Biochemist: The target is nucleoside-diphosphate kinase from Digenea: MKFNICFVLGGPGAGKGTVCQQIVKEYGFVHLSAGELLRQARDSPGSEFASEIQEHMKNGTIVPAEITCGLLYQAMRKNSENANCTNFLVDGFPRNDENRLCWEKDLGPHTILKNVIVLDCPDDVSFDLLLYH

The starting design is a minibinder: MPYYEIIKSDDPNILKFKNKDGKIFEFDYKKKKIINSIPDATVELKEINGEEVPFIILRPKKQ

Here is the predicted structure of the unmutated complex.
């Protein structure tokens, strides 16, 4: 079984939240926010990565891509098992080349990247169009 | 007010969104074809892991 993925890229002022909500409403995707998953794992007592995530967030450093990819995959599997969902809208990821390469290695065998939506706001320097030359 | 509004499509394979000028972009992401283009939307097909992936790039005009 493979999951269908749409990435949504764009800076904080680009209206990603509104676009994501409308896509979920109109097309039945499950929205996964990488930031929300990291916060939930940070706040889960006994989670394998909770202390590491907390340390990175406290220090303002980037969480290792393997942790974030693992959380995304766990969320996809949970939604598939509990609600029979196979279509996911992923927001806040990838953010750099480490993220992209980890995704390709760890989630590539389990996913189909269907499209990417890029919100390139005029007052915002779009930071990640270069991730996928 | 958002730069784009996703609007309802009778075909689940067709993405529709409207810009602030009221023009509607339509893209069939199963066939990977633009059905209706607008000036502020570009689609680039990029090869990722042997698959063609549509990148739908939305560059709104500054109001």
């Amino acid at each position: 079984m493979k999951f269908n993925i749409c990435f949504v890229l764009g800076g904080p002022g680009a209206g990603k939240g509104t676009v994501c909500q409308q896509i979920v409403k109109e097309y039945g995707f499950v929205h996964l926010s990488a930031g929300e998953l990291l916060r939930q794992a940070r706040d889960s007592p006994g989670s394998e990565f909770a202390s590491e995530i907390q340390e990175h967030m406290k220090n303002g450093t980037i969480v290792p891509a393997e942790i974030t990819c693992g959380l995304l995959y766990q969320a996809m599997r949970k939604n598939s098992e509990n609600a029979n969902c196979t279509n996911f809208l992923v927001d806040g990821f990838p953010r750099n080349d480490e993220n992209r390469l980890c995704w390709e290695k760890d989630l590539g065998p389990h996913t189909i990247l269907k499209n990417v939506i890029v919100l390139d706001c005029p007052d915002d320097v779009s930071f990640d169009l270069l991730l996928y030359h | 007010m958002p730069y784009y509004e996703i609007i309802k499509s009778d075909d689940p394979n067709i993405l529709k969104f409207k810009n602030k000028d009221g023009k509607i972009f339509e893209f069939d992401y199963k066939k990977k074809k633009i059905i209706n283009s607008i000036p502020d939307a570009t689609v680039e097909l990029k090869e990722i892991n042997g698959e063609e992936v549509p990148f739908i790039i939305l560059r709104p005009k500054k109001q």

Structural biologist: All the structures and binding outcomes here are computed, and none is measured.

Biochemist: In the binder's first strand, L15 rests against target Y27. What does L15->K do?

Structural biologist: Predicted affinity decreases sharply, so the starting design remains the current lead. The pose shifts, K15 only grazes target N115, and binder P2, Y3 and P60 lose their packing. A charged side chain probably suits this aromatic patch poorly.

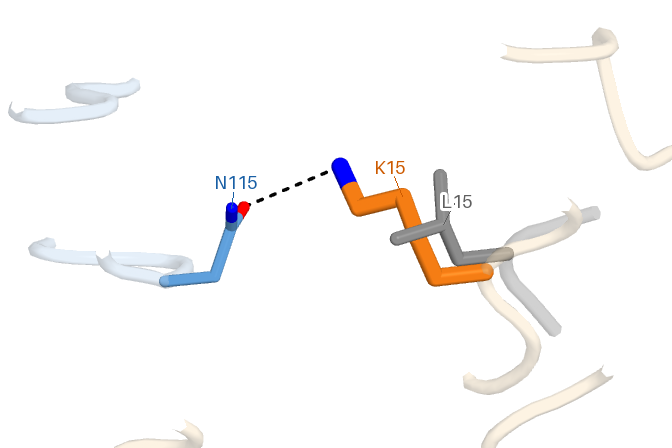
L15->K near target N115, with the old binder overlaid on the new pose, the old side chain gray, the new one orange and target residues blue. Throughout, dashed lines are the polar contacts of just the one model drawn; some don't hold up in repeat predictions, and the text doesn't count them.

Biochemist: And K8->R, at a loop lysine that brushes target E26?

Structural biologist: Predicted affinity holds steady, and the mutation is not kept. Arginine has the same charge and the same glancing contact.

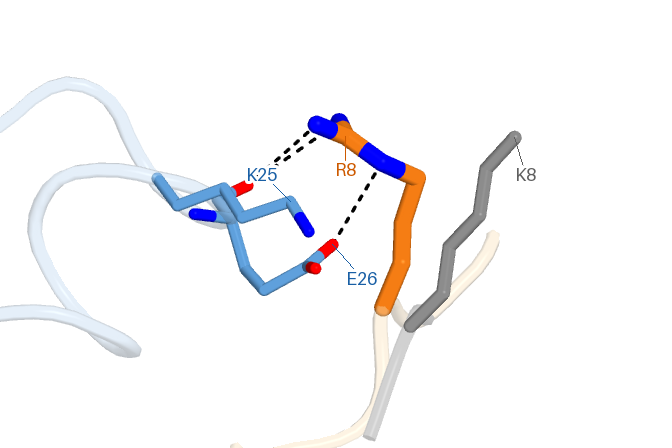
K8->R beside target K25 and E26.

Biochemist: Loop residue Y29 just reaches target N115. How does Y29->P fare?

Structural biologist: There is no real predicted change, so Y29 stays. Proline also skims N115, suggesting the tyrosine ring contributes little.

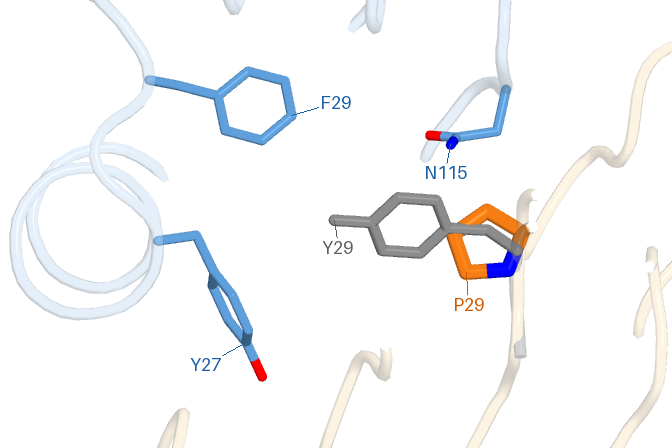
Y29->P with target Y27, F29 and N115.

Biochemist: What about I6->V? This loop isoleucine lies against target helix residues Q22, I23 and E26, and its backbone hydrogen-bonds to Q22.

Structural biologist: It brings a predicted gain and becomes the current lead. Valine keeps the hydrogen bond and the packing on Q22 and I23, but trades E26 for Y27. The shorter side chain may settle more comfortably against the helix.

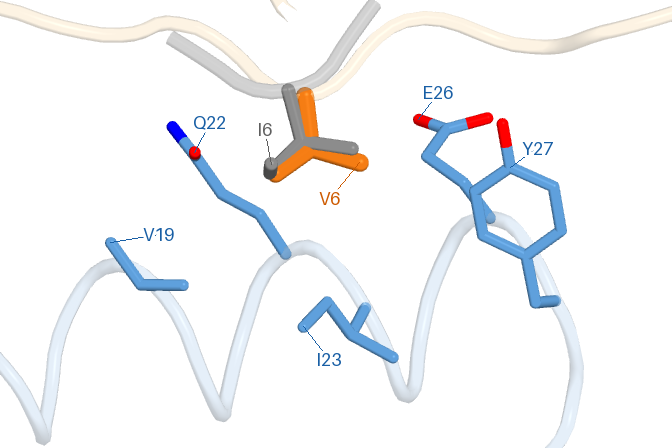
I6->V among target V19, Q22, I23, E26 and Y27.

Biochemist: Take Y4->K + I14->V. Y4 grazes target Q22, and the I14 backbone hydrogen-bonds to target Y27.

Structural biologist: Predicted affinity decreases, and both are dropped. V14 keeps the bond, while K4 has no lasting contact. Binder residues 56 to 58 gain contacts with target I117 and C121, but binder R59 loses its packing and salt bridge with target D120. That may be the cost, though neither mutation can be singled out.

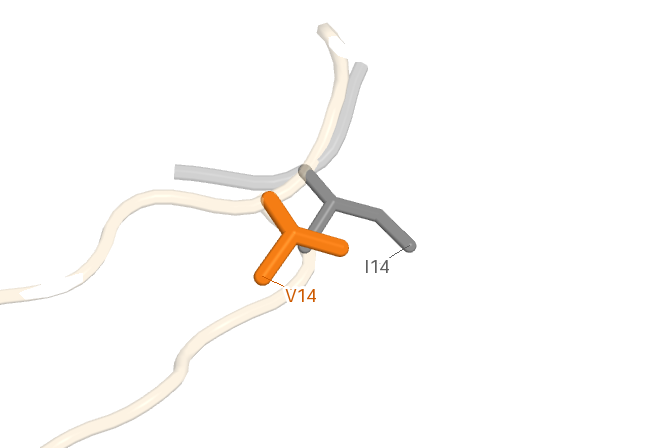
A close-up of I14->V.

Biochemist: Does K62->R matter, given that the lysine leans on target P122?

Structural biologist: Predicted affinity is about the same, and K62 stays. Arginine finds no steady partner, so that contact seems dispensable.

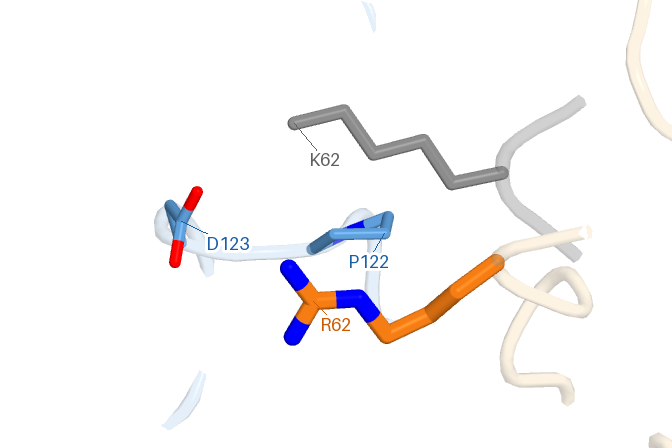
K62->R near target P122 and D123.

Biochemist: How about I14->H + F55->L? I14 has its backbone bond to target Y27, and strand residue F55 sits on target V116 and Y132.

Structural biologist: The pair is neutral in the predictions and is set aside. Both positions keep their contacts, although binder S9 leaves Y27. Histidine can offer the same backbone bond, and leucine apparently supplies enough nonpolar surface.

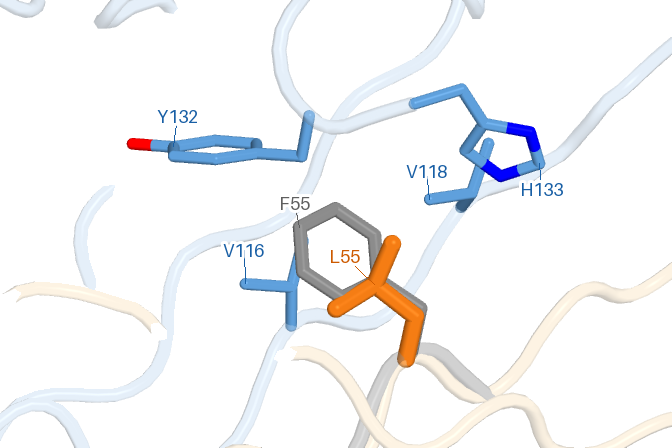
F55->L with target V116, V118, Y132 and H133.

Biochemist: Consider M1->P + I7->L, both in loops. M1 has no stable target contact, and the I7 backbone hydrogen-bonds to target Y27.

Structural biologist: Predicted affinity increases, making this the current lead. P1 still has no steady partner and L7 keeps the bond, so the contacts don't explain the gain or say which mutation matters.

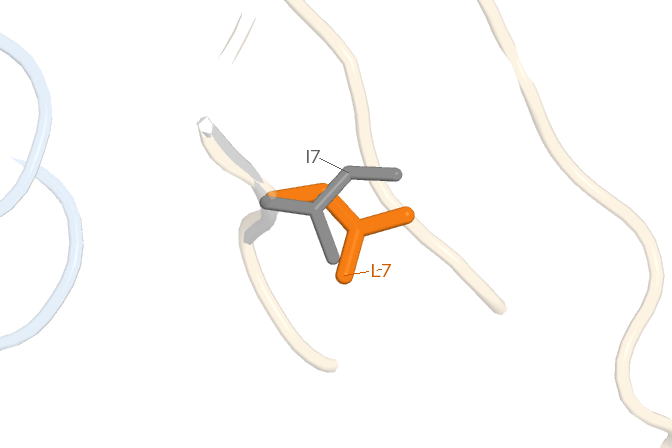
A close-up of I7->L.

Biochemist: I56 pairs backbone to backbone with target strand residues V116 and V118. What happens with I56->K?

Structural biologist: The predicted loss is large, and the variant is rejected. It cannot be placed reliably on the target. Lysine has the same backbone groups, so the likely trouble is a charge amid the nonpolar side chains of the paired strands.

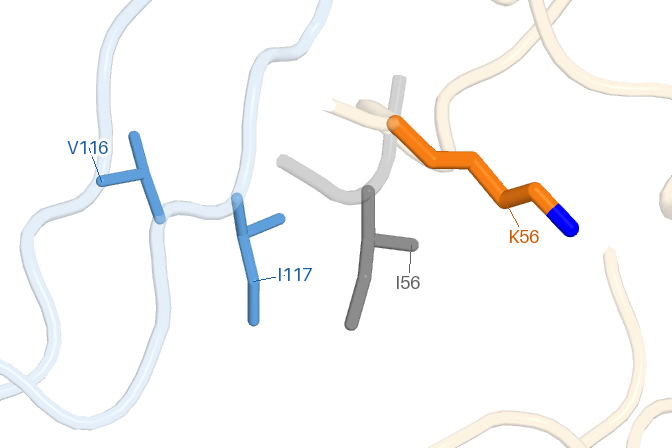
I56->K overlaid on the earlier design's pose, with target V116 and I117.

Biochemist: And L15->F + Y29->V? The leucine contacts target Y27, and the tyrosine grazes target N115.

Structural biologist: Together they give a predicted gain and form the current lead. F15 spans target Y27, F29 and I117, and V29 packs on N115, although binder I14 loses its bond to Y27. The larger ring plausibly fills a hydrophobic patch, but valine may share the credit.

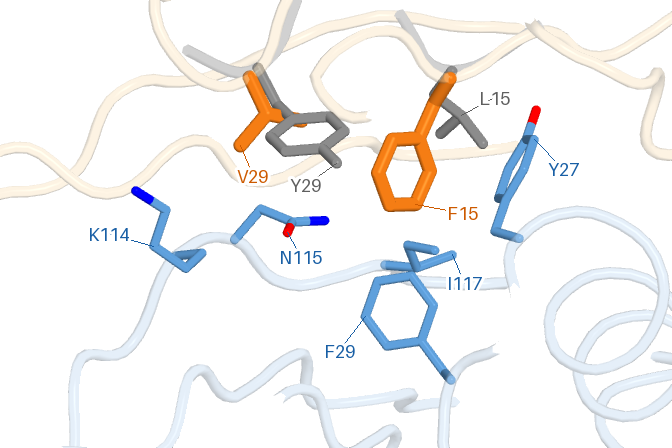
L15->F + Y29->V with target Y27, F29, K114, N115 and I117.

Biochemist: What of V53->T + K62->Q? V53 lies on target L113 and N115, and K62 now forms a salt bridge with target D123.

Structural biologist: Predicted affinity hardly moves, so neither is adopted. Threonine, shaped like valine, keeps both contacts. Q62 rests on target P122 instead, suggesting that this salt bridge is optional.

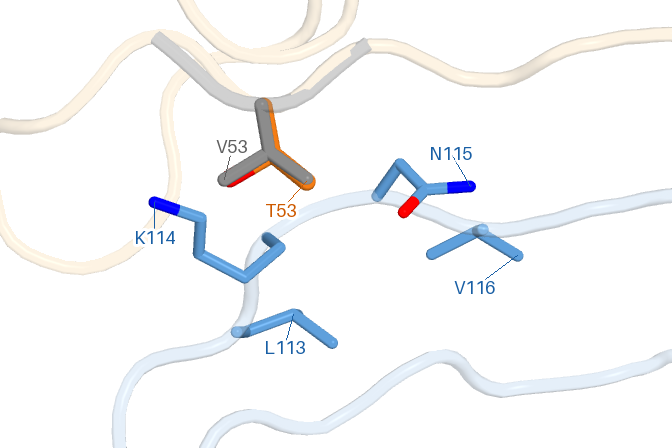
V53->T beside target L113, K114, N115 and V116.

Biochemist: How does F15->I + F55->M compare? F15 covers target Y27, F29 and I117, while F55 meets target V116 and Y132.

Structural biologist: That is a predicted loss, and both phenylalanines stay. M55 keeps its partners, but I15 reaches only Y27. Binder V29 also leaves target N115, and binder K46 leaves Y132. Reduced coverage at 15 is a plausible cause, though methionine may contribute.

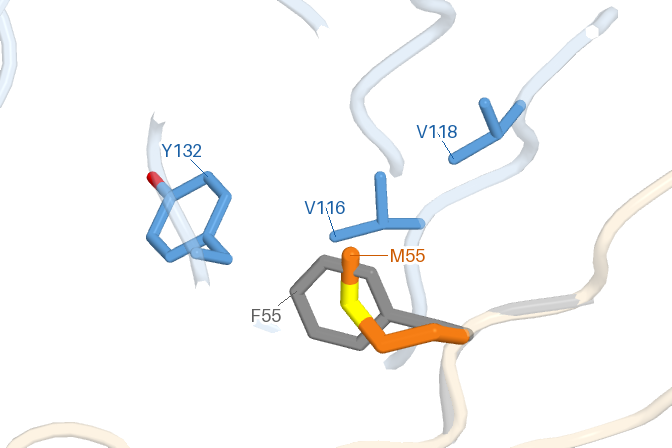
F55->M with target V116, V118 and Y132.

Biochemist: What does Y4->F change, where the tyrosine brushes target Q22?

Structural biologist: Predicted affinity stays level, and Y4 is retained. Phenylalanine only skims target V19 and Q22, so the hydroxyl seems unimportant.

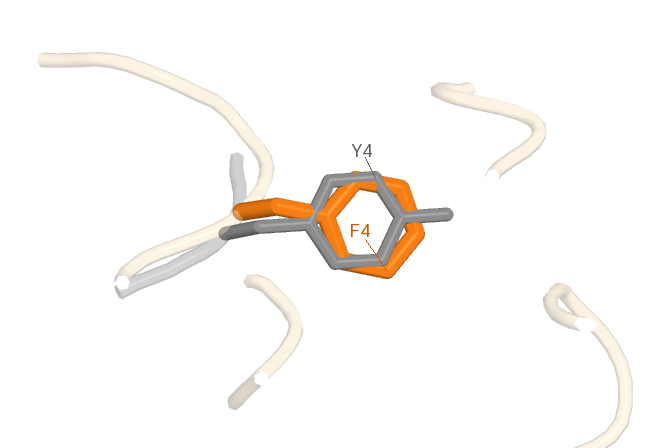
A close-up of Y4->F.

Biochemist: Then I57->K + L58->V? I57 packs against target V118. L58 sits on target L119 and pairs with the backbone of V118 and D120.

Structural biologist: Predicted affinity decreases steeply, and the pair is discarded. K57 touches V118 and D120 and forms a salt bridge with target D128, but binder E44 comes near that same negative charge. V58 keeps the backbone bonds yet misses L119. Elsewhere, contacts rearrange, with binder F15 leaving target F29 and binder V29 leaving N115. A new salt bridge apparently cannot offset the disturbed packing.

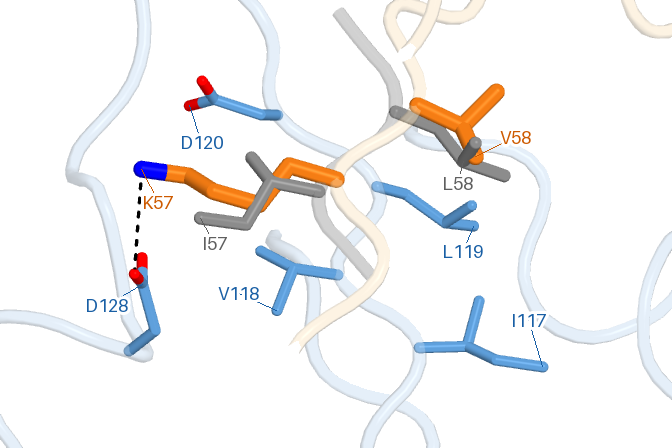
I57->K + L58->V with target I117, V118, L119, D120 and D128.

Biochemist: What about I48->Q + P54->E? I48 touches target Y132, while P54 rests on target N115 and hydrogen-bonds to the V116 backbone.

Structural biologist: A large predicted loss rules it out, and no dependable binding arrangement emerges. Polar replacements may weaken the packing, or proline may be needed to shape the strand.

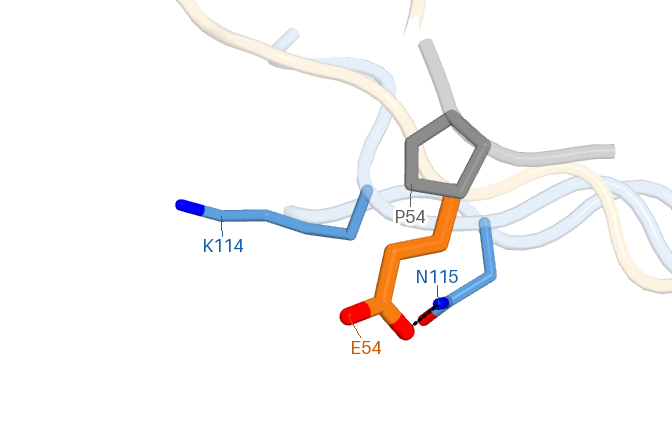
P54->E near target K114 and N115.

Biochemist: And P54->N + L58->K? Both original residues pair with the target strand, with P54 lying on N115 and L58 on L119.

Structural biologist: Predicted affinity decreases greatly, the placement is uncertain, and the current lead stands. Nonpolar side chains probably help secure both ends of the pairing, but neither position is changed alone.

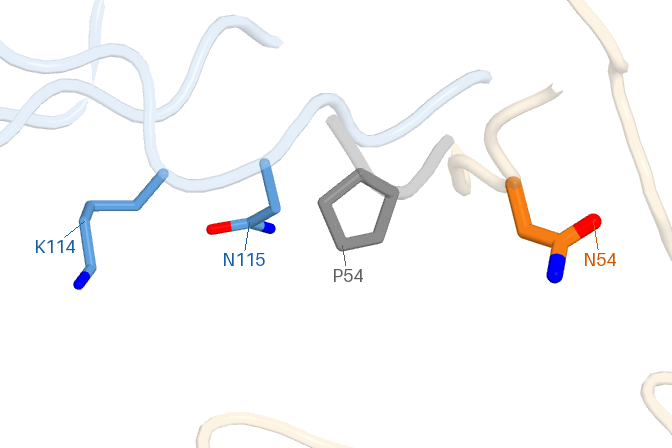
P54->N overlaid on the earlier design's pose, with target K114 and N115.

Biochemist: Which design is best overall?

Structural biologist: The one carrying M1->P + I6->V + I7->L + L15->F + Y29->V, with a large predicted gain over the start and a confidently modelled interface: PPYYEVLKSDDPNIFKFKNKDGKIFEFDVKKKKIINSIPDATVELKEINGEEVPFIILRPKKQ

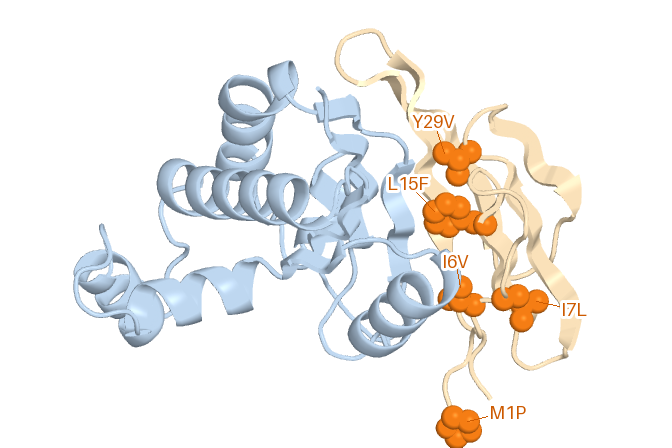
The whole final complex, with the target pale blue, the binder pale orange and side chains that differ from the start as orange spheres.

Biochemist: So what does this target want from a binder?

Structural biologist: The predictions favor a binder strand that pairs with the backbone of target V116, V118 and D120, using P54 and hydrophobic I56, I57 and L58. Binder R59 adds a salt bridge to D120. Target Y132 is covered by binder K46, I48 and a nonpolar residue at 55, either phenylalanine or leucine.

Around the target helix, they favor a compact valine at binder position 6, backbone hydrogen bonds to target Q22 and Y27, and phenylalanine at 15 across target Y27, F29 and I117. That ring arrives together with binder V29, which lies on target N115.

Binder positions 8 and 62 tolerate the swaps tried, as does 53 with threonine. Avoid lysine at 15 or 56, and be wary of polar or charged residues at 48, 54, 57 and 58, where the paired mutations all bring large predicted losses.